Researcher: The target is ribosomal RNA large subunit methyltransferase H from a Myxococcales bacterium: MKALVLSTARLREASLIERFDYYAKLLRNRLPIEFTQLKKGITARHIPKGWHTVALDEGGRQLSSVEMSRKVSEWMNKGLGGVVFLVGAADGLSAEERALADETISLSRMTLPHQFCFVLVAEQLYRATSILRGEAYHRE

The starting design is a 67-residue minibinder: SKSKEGGKVDEKEIQKYLDKFAKYLRKKNPSMTDEQIEDYRRPFYHISKDGKPFFKLFQKWVDEASQ

The two are predicted to dock like this:
């Protein structure tokens, strides 16, 4: 199973790209992750067929680390090709973009720069997969 | 005591900014539990400790958001 962060937000800061790549390397043998930046809105054609789609929105449900690990386990057990995380630009996801998602999750209850969301997704997936593997990372 | 200790960030400085972030979260979201606050803080701790350039961006953002 693979993960994709799909967004119209620009990932401009070298420090954020470096942190995303750091976690992407750690995830390579667990849950390979990539990101794709789109110049225009997100449409159904951008979502791989049969992939589970998650909208990231501050109004979504906040998950504990344990709950996120259960979600990842469920997705893997379904034999999905992958999971897509939709990240909006500064104005958030449009109604049409949200309608693409199977569920909505919150990584923050506040207006963070959306560029942080790329790194947060990667870290949260590494933490979730560490929980599933019984590793100490999540307990630090 | 230097900003570069094996490419790591000083633990005390990270905790200082996580505390500022927690204060901000409570102010904006008074109903958040201690567990929810910790779940928001832990990613920033882990990303920052070995990611000094990221930590500098986080510090700047926290300082601006706390004004």
């Amino acid at each position: 199973m693979k993960a994709l962060v799909l967004s119209t937000a620009r990932l401009r800061e070298a420090s954020l790209i470096e942190r995303f790549d750091y976690y992407a390397k750690l995830l390579r043998n667990r849950l390979p992750i990539e990101f794709t930046q789109l110049k225009k809105g997100i449409t159904a054609r951008h979502i791989p067929k049969g992939w589970h789609t998650v909208a990231l929105d501050e109004g979504g449900r906040q998950l504990s680390s344990v709950e996120m690990s259960r979600k990842v386990s469920e997705w893997m057990n379904k034999g999905l090709g992958g999971v897509v995380f939709l990240v909006g630009a500064a104005d958030g996801l449009s109604a049409e973009e949200r309608a693409l998602a199977d569920e909505t999750i919150s990584l923050s209850r506040m207006t963070l720069p959306h560029q942080f969301c790329f790194v947060l997704v990667a870290e949260q997936l590494y933490r979730a997969t560490s929980i599933l593997r019984g590793e100490a990372y999540h307990r630090e | 005591s230097k900003s570069k200790e094996g490419g790591k960030v000083d633990e005390k400085e990270i905790q200082k900014y996580l505390d500022k972030f927690a204060k901000y979260l409570r102010k904006k979201n008074p109903s958040m539990t201690d567990e929810q606050i910790e779940d928001y803080r832990r990613p920033f701790y882990h990303i920052s400790k070995d990611g000094k350039p990221f930590f500098k961006l986080f510090q700047k953002w926290v300082d601006e958001a706390s004004q």

How does it sit?

Modeller: All structures and outcomes here are computed, not measured in an assay. The binder's first helix rests against target Met110. Its second runs from target Gln62 past Leu120 and Glu123 to Arg19 and Glu140, while its third covers target Leu16 and Phe116.

Researcher: The first trial is H46Y with D50W. Binder His46 touches target Tyr23, Tyr137 and Glu140, and Asp50's backbone hydrogen-bonds to target Arg19. Does predicted affinity go up or down?

Modeller: Down, a long way. No reliable pose emerges; the larger rings may not fit, but either could be responsible.

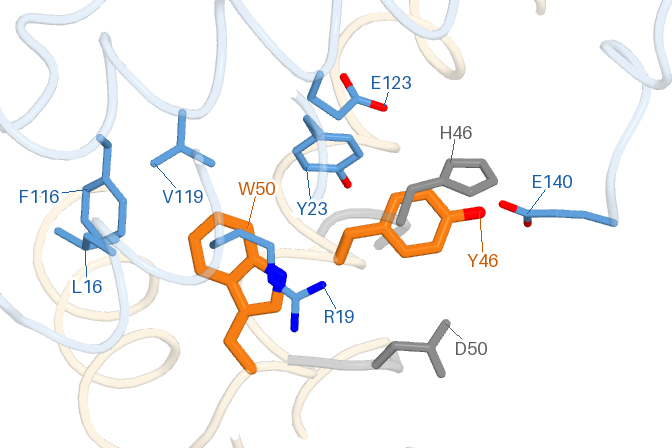
H46Y and D50W near target Arg19, Tyr23 and Glu140, with old side chains gray, new ones orange and target residues blue. Here and below, any dashes link polar atoms that lie close in one sampled model; the text goes by what most predictions agree on, which may be fewer bonds.

Researcher: Binder Phe44 lies against target Leu112 and Leu120. Is modelled binding better after F44K, or not?

Modeller: Not. It's far worse, with no dependable placement. Those leucines probably need a hydrophobic partner, and burying lysine's charge is costly.

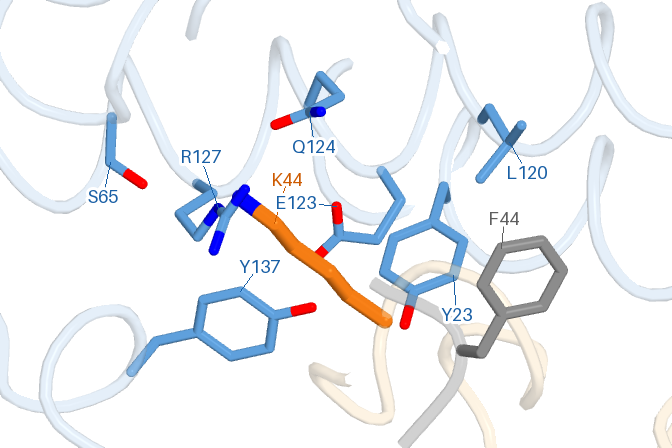
F44K overlaid on the earlier pose, near target Leu120 and Glu123.

Researcher: Binder Tyr40 lines target Gln62, Leu107 and Ser108 and hydrogen-bonds to Ser106 and Arg109's backbone. Binder Phe54 meets target Leu16, Arg19 and Phe116. Your verdict on Y40W with F54Y: tighter, looser or the same?

Modeller: Much looser, by prediction, and the pose is uncertain. Tryptophan's bulk or a hydroxyl in a greasy site could be to blame.

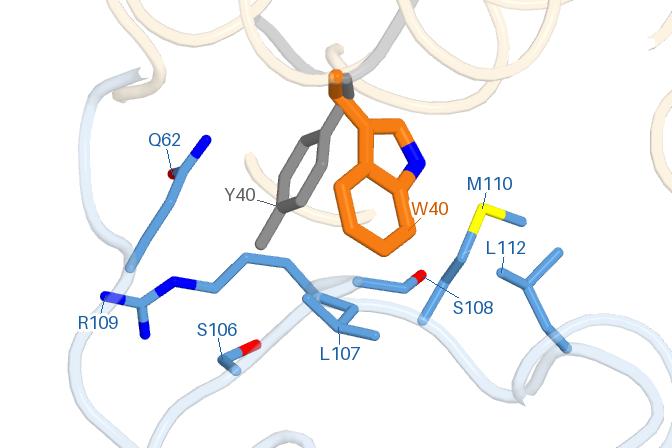
Y40W overlaid on the earlier pose, near target Gln62 and Ser106 to Met110.

Researcher: Say we combine Y40R, D50A and L57F, changing that tyrosine, the aspartate beside target Arg19, and the leucine touching target Glu13 and Leu16. Gain, loss or no real change?

Modeller: A large predicted loss. Without a trustworthy pose, contacts cannot tell us why.

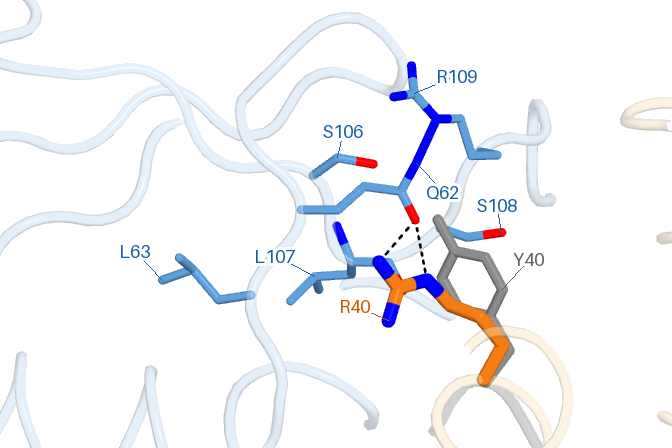
Y40R beside target Gln62, Ser108 and Arg109.

Researcher: F54Q alone replaces the ring against target Leu16, Arg19 and Phe116. Relative to the working design, is it tighter or looser?

Modeller: Far looser in the prediction, with no settled pose. A polar amide presumably cannot replace the ring's hydrophobic cover.

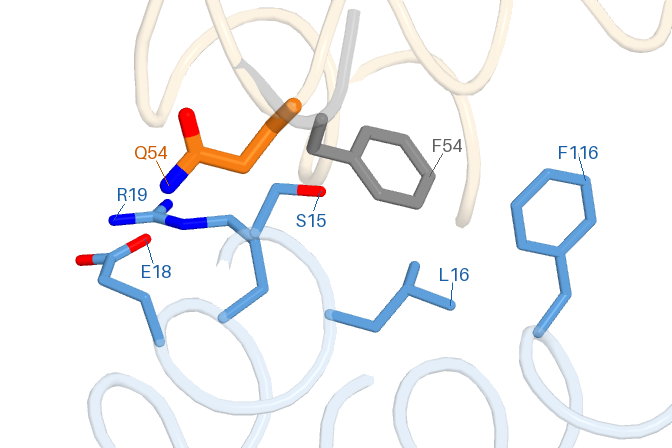
F54Q overlaid on the earlier pose, near target Leu16, Arg19 and Phe116.

Researcher: Binder Leu25 touches target Met110, and binder Ile47 sits among target Arg19, Tyr23, Val119 and Glu123. Is the L25Y, I47T variant a poorer binder?

Modeller: Yes, it is predicted to be poorer. Tyr25 adds hydrogen bonds to target Ser108 and Arg109's backbone, but Thr47 loses Val119, Glu123 and the backbone bond to Arg19. That loss may outweigh the additions.

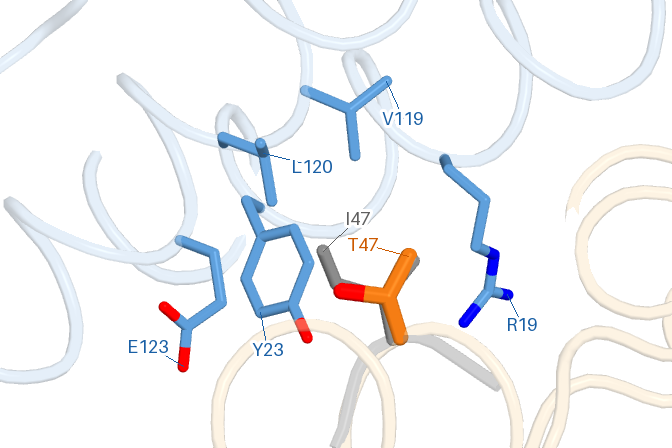
I47T among target Arg19, Tyr23, Val119 and Glu123.

Researcher: I'd welcome your opinion on I47L with D50A, where both old residues bond to target Arg19 through their backbones. Up or down?

Modeller: Computed affinity goes sharply down. Both bonds disappear and Leu47 loses target Glu123, although binder Phe44 gains target Phe116. A weaker hold on Arg19 is a plausible cause.

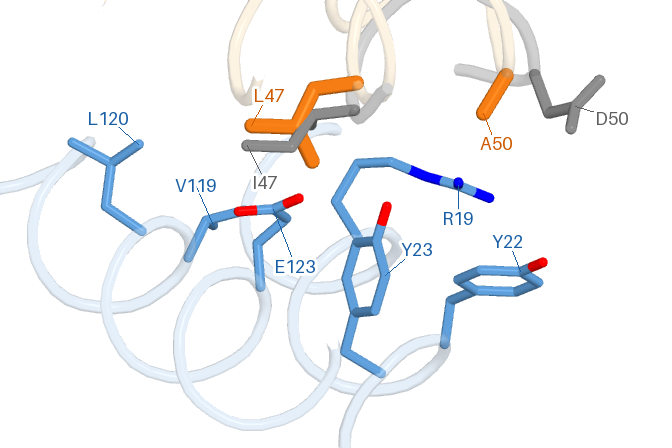
I47L and D50A near target Arg19, Tyr22 and Tyr23.

Researcher: Binder Arg42 lies close to the like charge of target Arg127, touches Arg139 and bonds to Glu140's backbone. Binder Pro53 touches target Ser15, and Leu57 meets target Glu13 and Leu16. Is binding better after R42Y, P53N and L57F?

Modeller: No, it's predicted to be worse. Tyr42 removes the repulsion but loses Glu140, and Asn53 only grazes Ser15. Those losses may outweigh binder Phe57 and Phe44 reaching target Phe116.

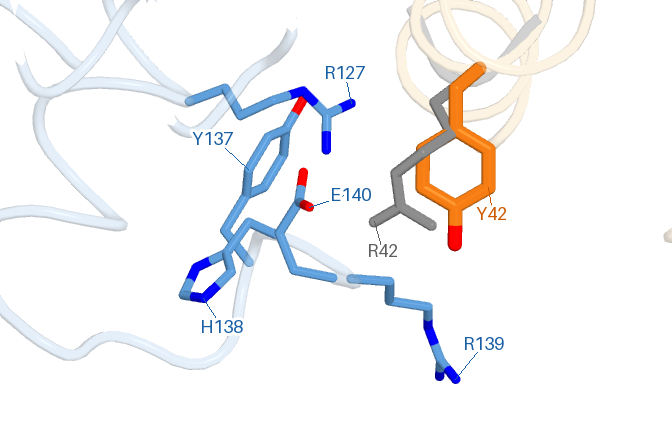
R42Y beside target Arg127, Arg139 and Glu140.

Researcher: Binder Gln36 bonds to target Gln62, His46 meets target Tyr23, Tyr137 and Glu140, and Gly51 brushes target Arg19. What's the verdict on Q36E, H46L and G51L?

Modeller: Much looser, as modelled, with no credible pose. Leucine may suit neither histidine's partly polar surroundings nor a glycine's place in a loop, but no cause is isolated.

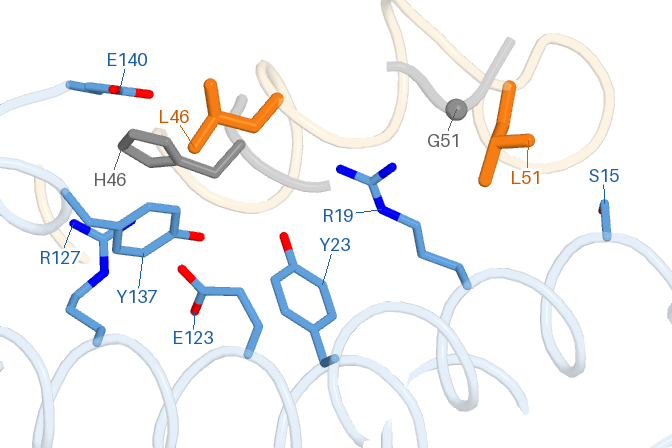
H46L and G51L near target Arg19, Tyr23 and Glu140.

Researcher: Suppose we make F44Y and F54L, altering the rings against target Leu112 and Leu120, and against Leu16, Arg19 and Phe116. Gain or loss?

Modeller: A heavy predicted loss, again without a reliable pose. Even these conservative substitutions fail together, suggesting that at least one site is particular about shape or polarity.

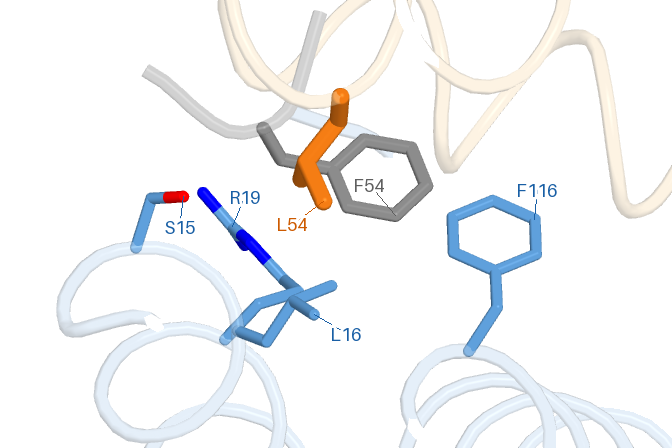
F54L near target Leu16, Arg19 and Phe116.

Researcher: Binder Lys4 has no steady target contact, while Arg42 lies against target Arg127, Arg139 and Glu140. Is K4D with R42S tighter or looser than the working design?

Modeller: Tighter, by prediction, so both carry forward. Asp4 makes no steady contact either, while Ser42 hydrogen-bonds to Arg127. Trading repulsion for a bond likely helps, though K4D's share is unknown.

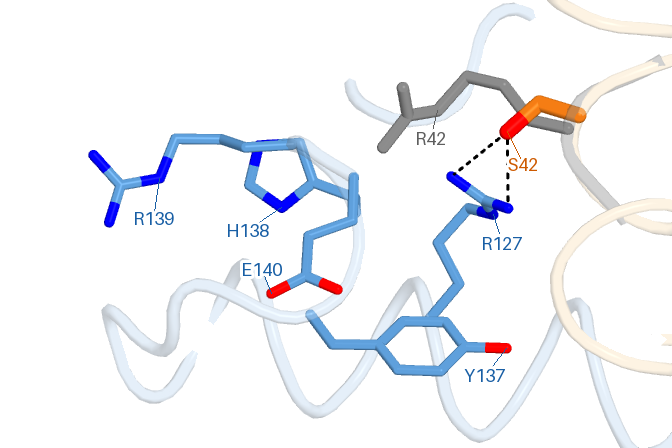
R42S beside target Arg127, Arg139 and Glu140.

Researcher: Besides that serine's bond, binder Tyr45 skims target Glu140 and binder Phe58 skims target Phe116. Is the S42A, Y45H, F58K variant poorer?

Modeller: Yes, far poorer in the prediction, and its placement is uncertain. Alanine lacks the hydroxyl, and Lys58 might disturb the binder's own packing.

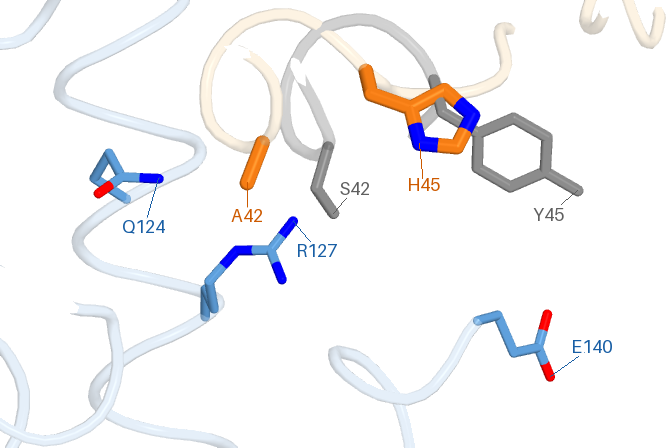
S42A and Y45H overlaid on the earlier pose, near target Gln124, Arg127 and Glu140.

Researcher: Binder Asp39 lightly contacts target Gln62, Ser64 and Ser65, and Phe44 covers the target leucines. Do D39N and F44S push affinity up or down?

Modeller: Far down, as computed, with no convincing pose. Serine probably leaves the leucines uncovered, consistent with F44K, though D39N may contribute.

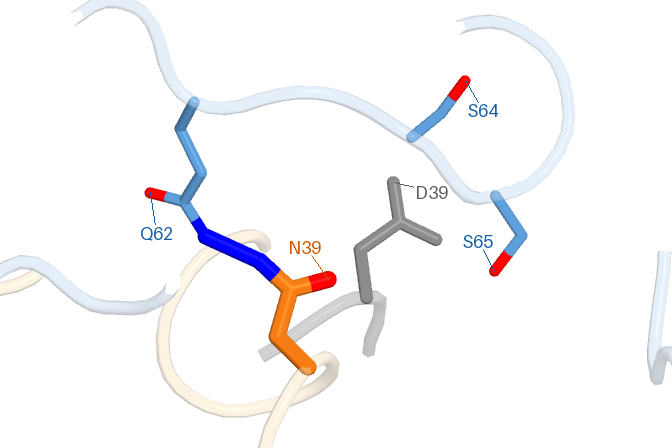
D39N near target Gln62, Ser64 and Ser65.

Researcher: Binder Pro43 touches target Glu123. Is binding better after P43H?

Modeller: Better, yes, in the prediction, and it joins the working design. His43 hydrogen-bonds to target Glu123 and Arg127 and touches Gln124. Imidazole can donate and accept hydrogen bonds, which probably suits this mixed-charge patch. Nearby, binder Tyr40 shifts its bonds and Phe44 loses target Leu112.

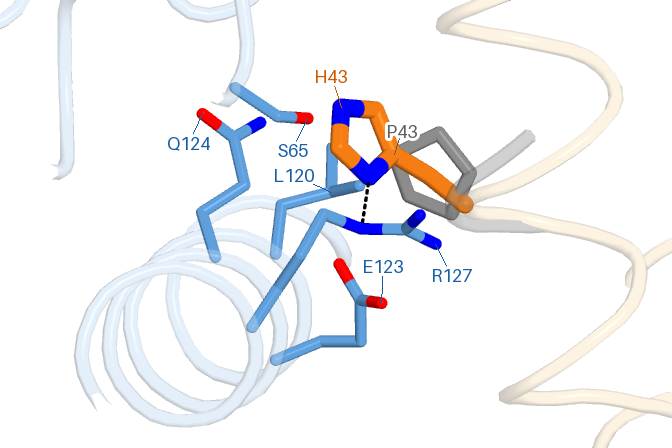
P43H beside target Glu123, Gln124 and Arg127.

Researcher: Binder Tyr40 now bonds to target Gln62 and the backbones of Leu107 and Ser108. Y40L: tighter, looser or the same?

Modeller: About the same predicted binding, so it isn't kept. Leu40 touches only Ser108, but binder Phe21 and Phe44 gain target Leu112, and binder Gln36 bonds to Gln62, perhaps compensating.

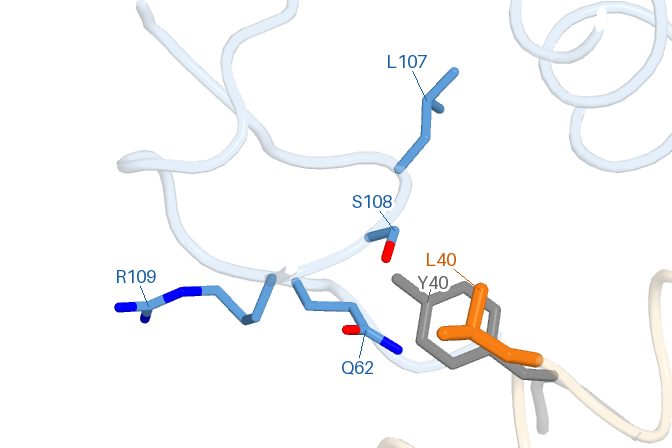
Y40L near target Gln62, Leu107 and Ser108.

Researcher: Say we combine Y40L, replacing the same tyrosine, with G6N and D50N. Binder Gly6 has no steady contact, and Asp50's backbone bonds to target Arg19. Gain or loss?

Modeller: A predicted gain, and all three are kept. Leu40 behaves as before, and Asn6 has no steady contact. Asn50 retains the backbone bond and adds hydrogen bonds to target Arg19 and Tyr22. Since Y40L alone changes little, D50N is the likeliest contributor, though it isn't isolated.

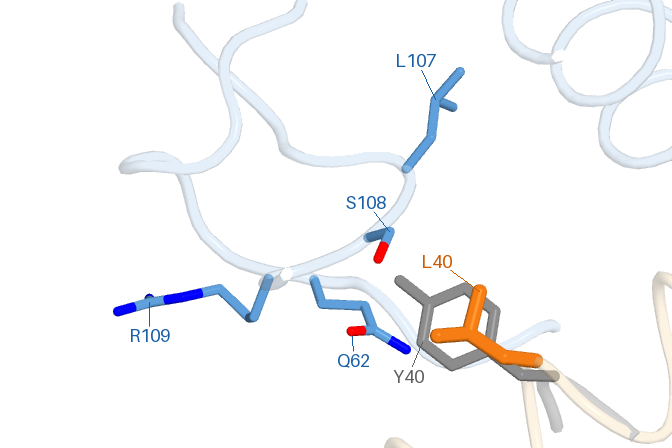
Y40L beside target Gln62 and Leu107 to Arg109.

Researcher: Which design is best overall?

Modeller: That one, carrying K4D, G6N, Y40L, R42S, P43H and D50N. It has a confident modelled interface and is predicted to bind far better than the start: SKSDENGKVDEKEIQKYLDKFAKYLRKKNPSMTDEQIEDLRSHFYHISKNGKPFFKLFQKWVDEASQ

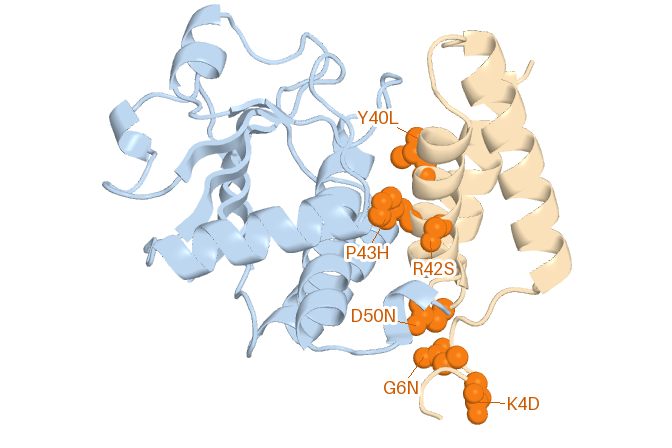
The final complex, with the target pale blue, the binder pale orange and side chains that differ from the start as orange spheres.

Researcher: What does this target want from a binder?

Modeller: The predictions favor a hydrophobic centre with well-matched polar edges. Keep binder Phe44 against target Leu112, Phe116 and Leu120, and binder Phe54 against target Leu16, Arg19 and Phe116. Binder His46 and Ile47 also seem worth keeping, though they change only alongside other substitutions.

At the edges, histidine at binder position 43 suits target Glu123 and Arg127. Less certainly, serine at 42 suits Arg127, and asparagine at 50 suits target Arg19 and Tyr22. Position 40 accepts tyrosine or leucine. Avoid charged or polar replacements for Phe44 and Phe54, and be wary of placing positive charge beside target Arg127 or losing the backbone bonds to target Arg19.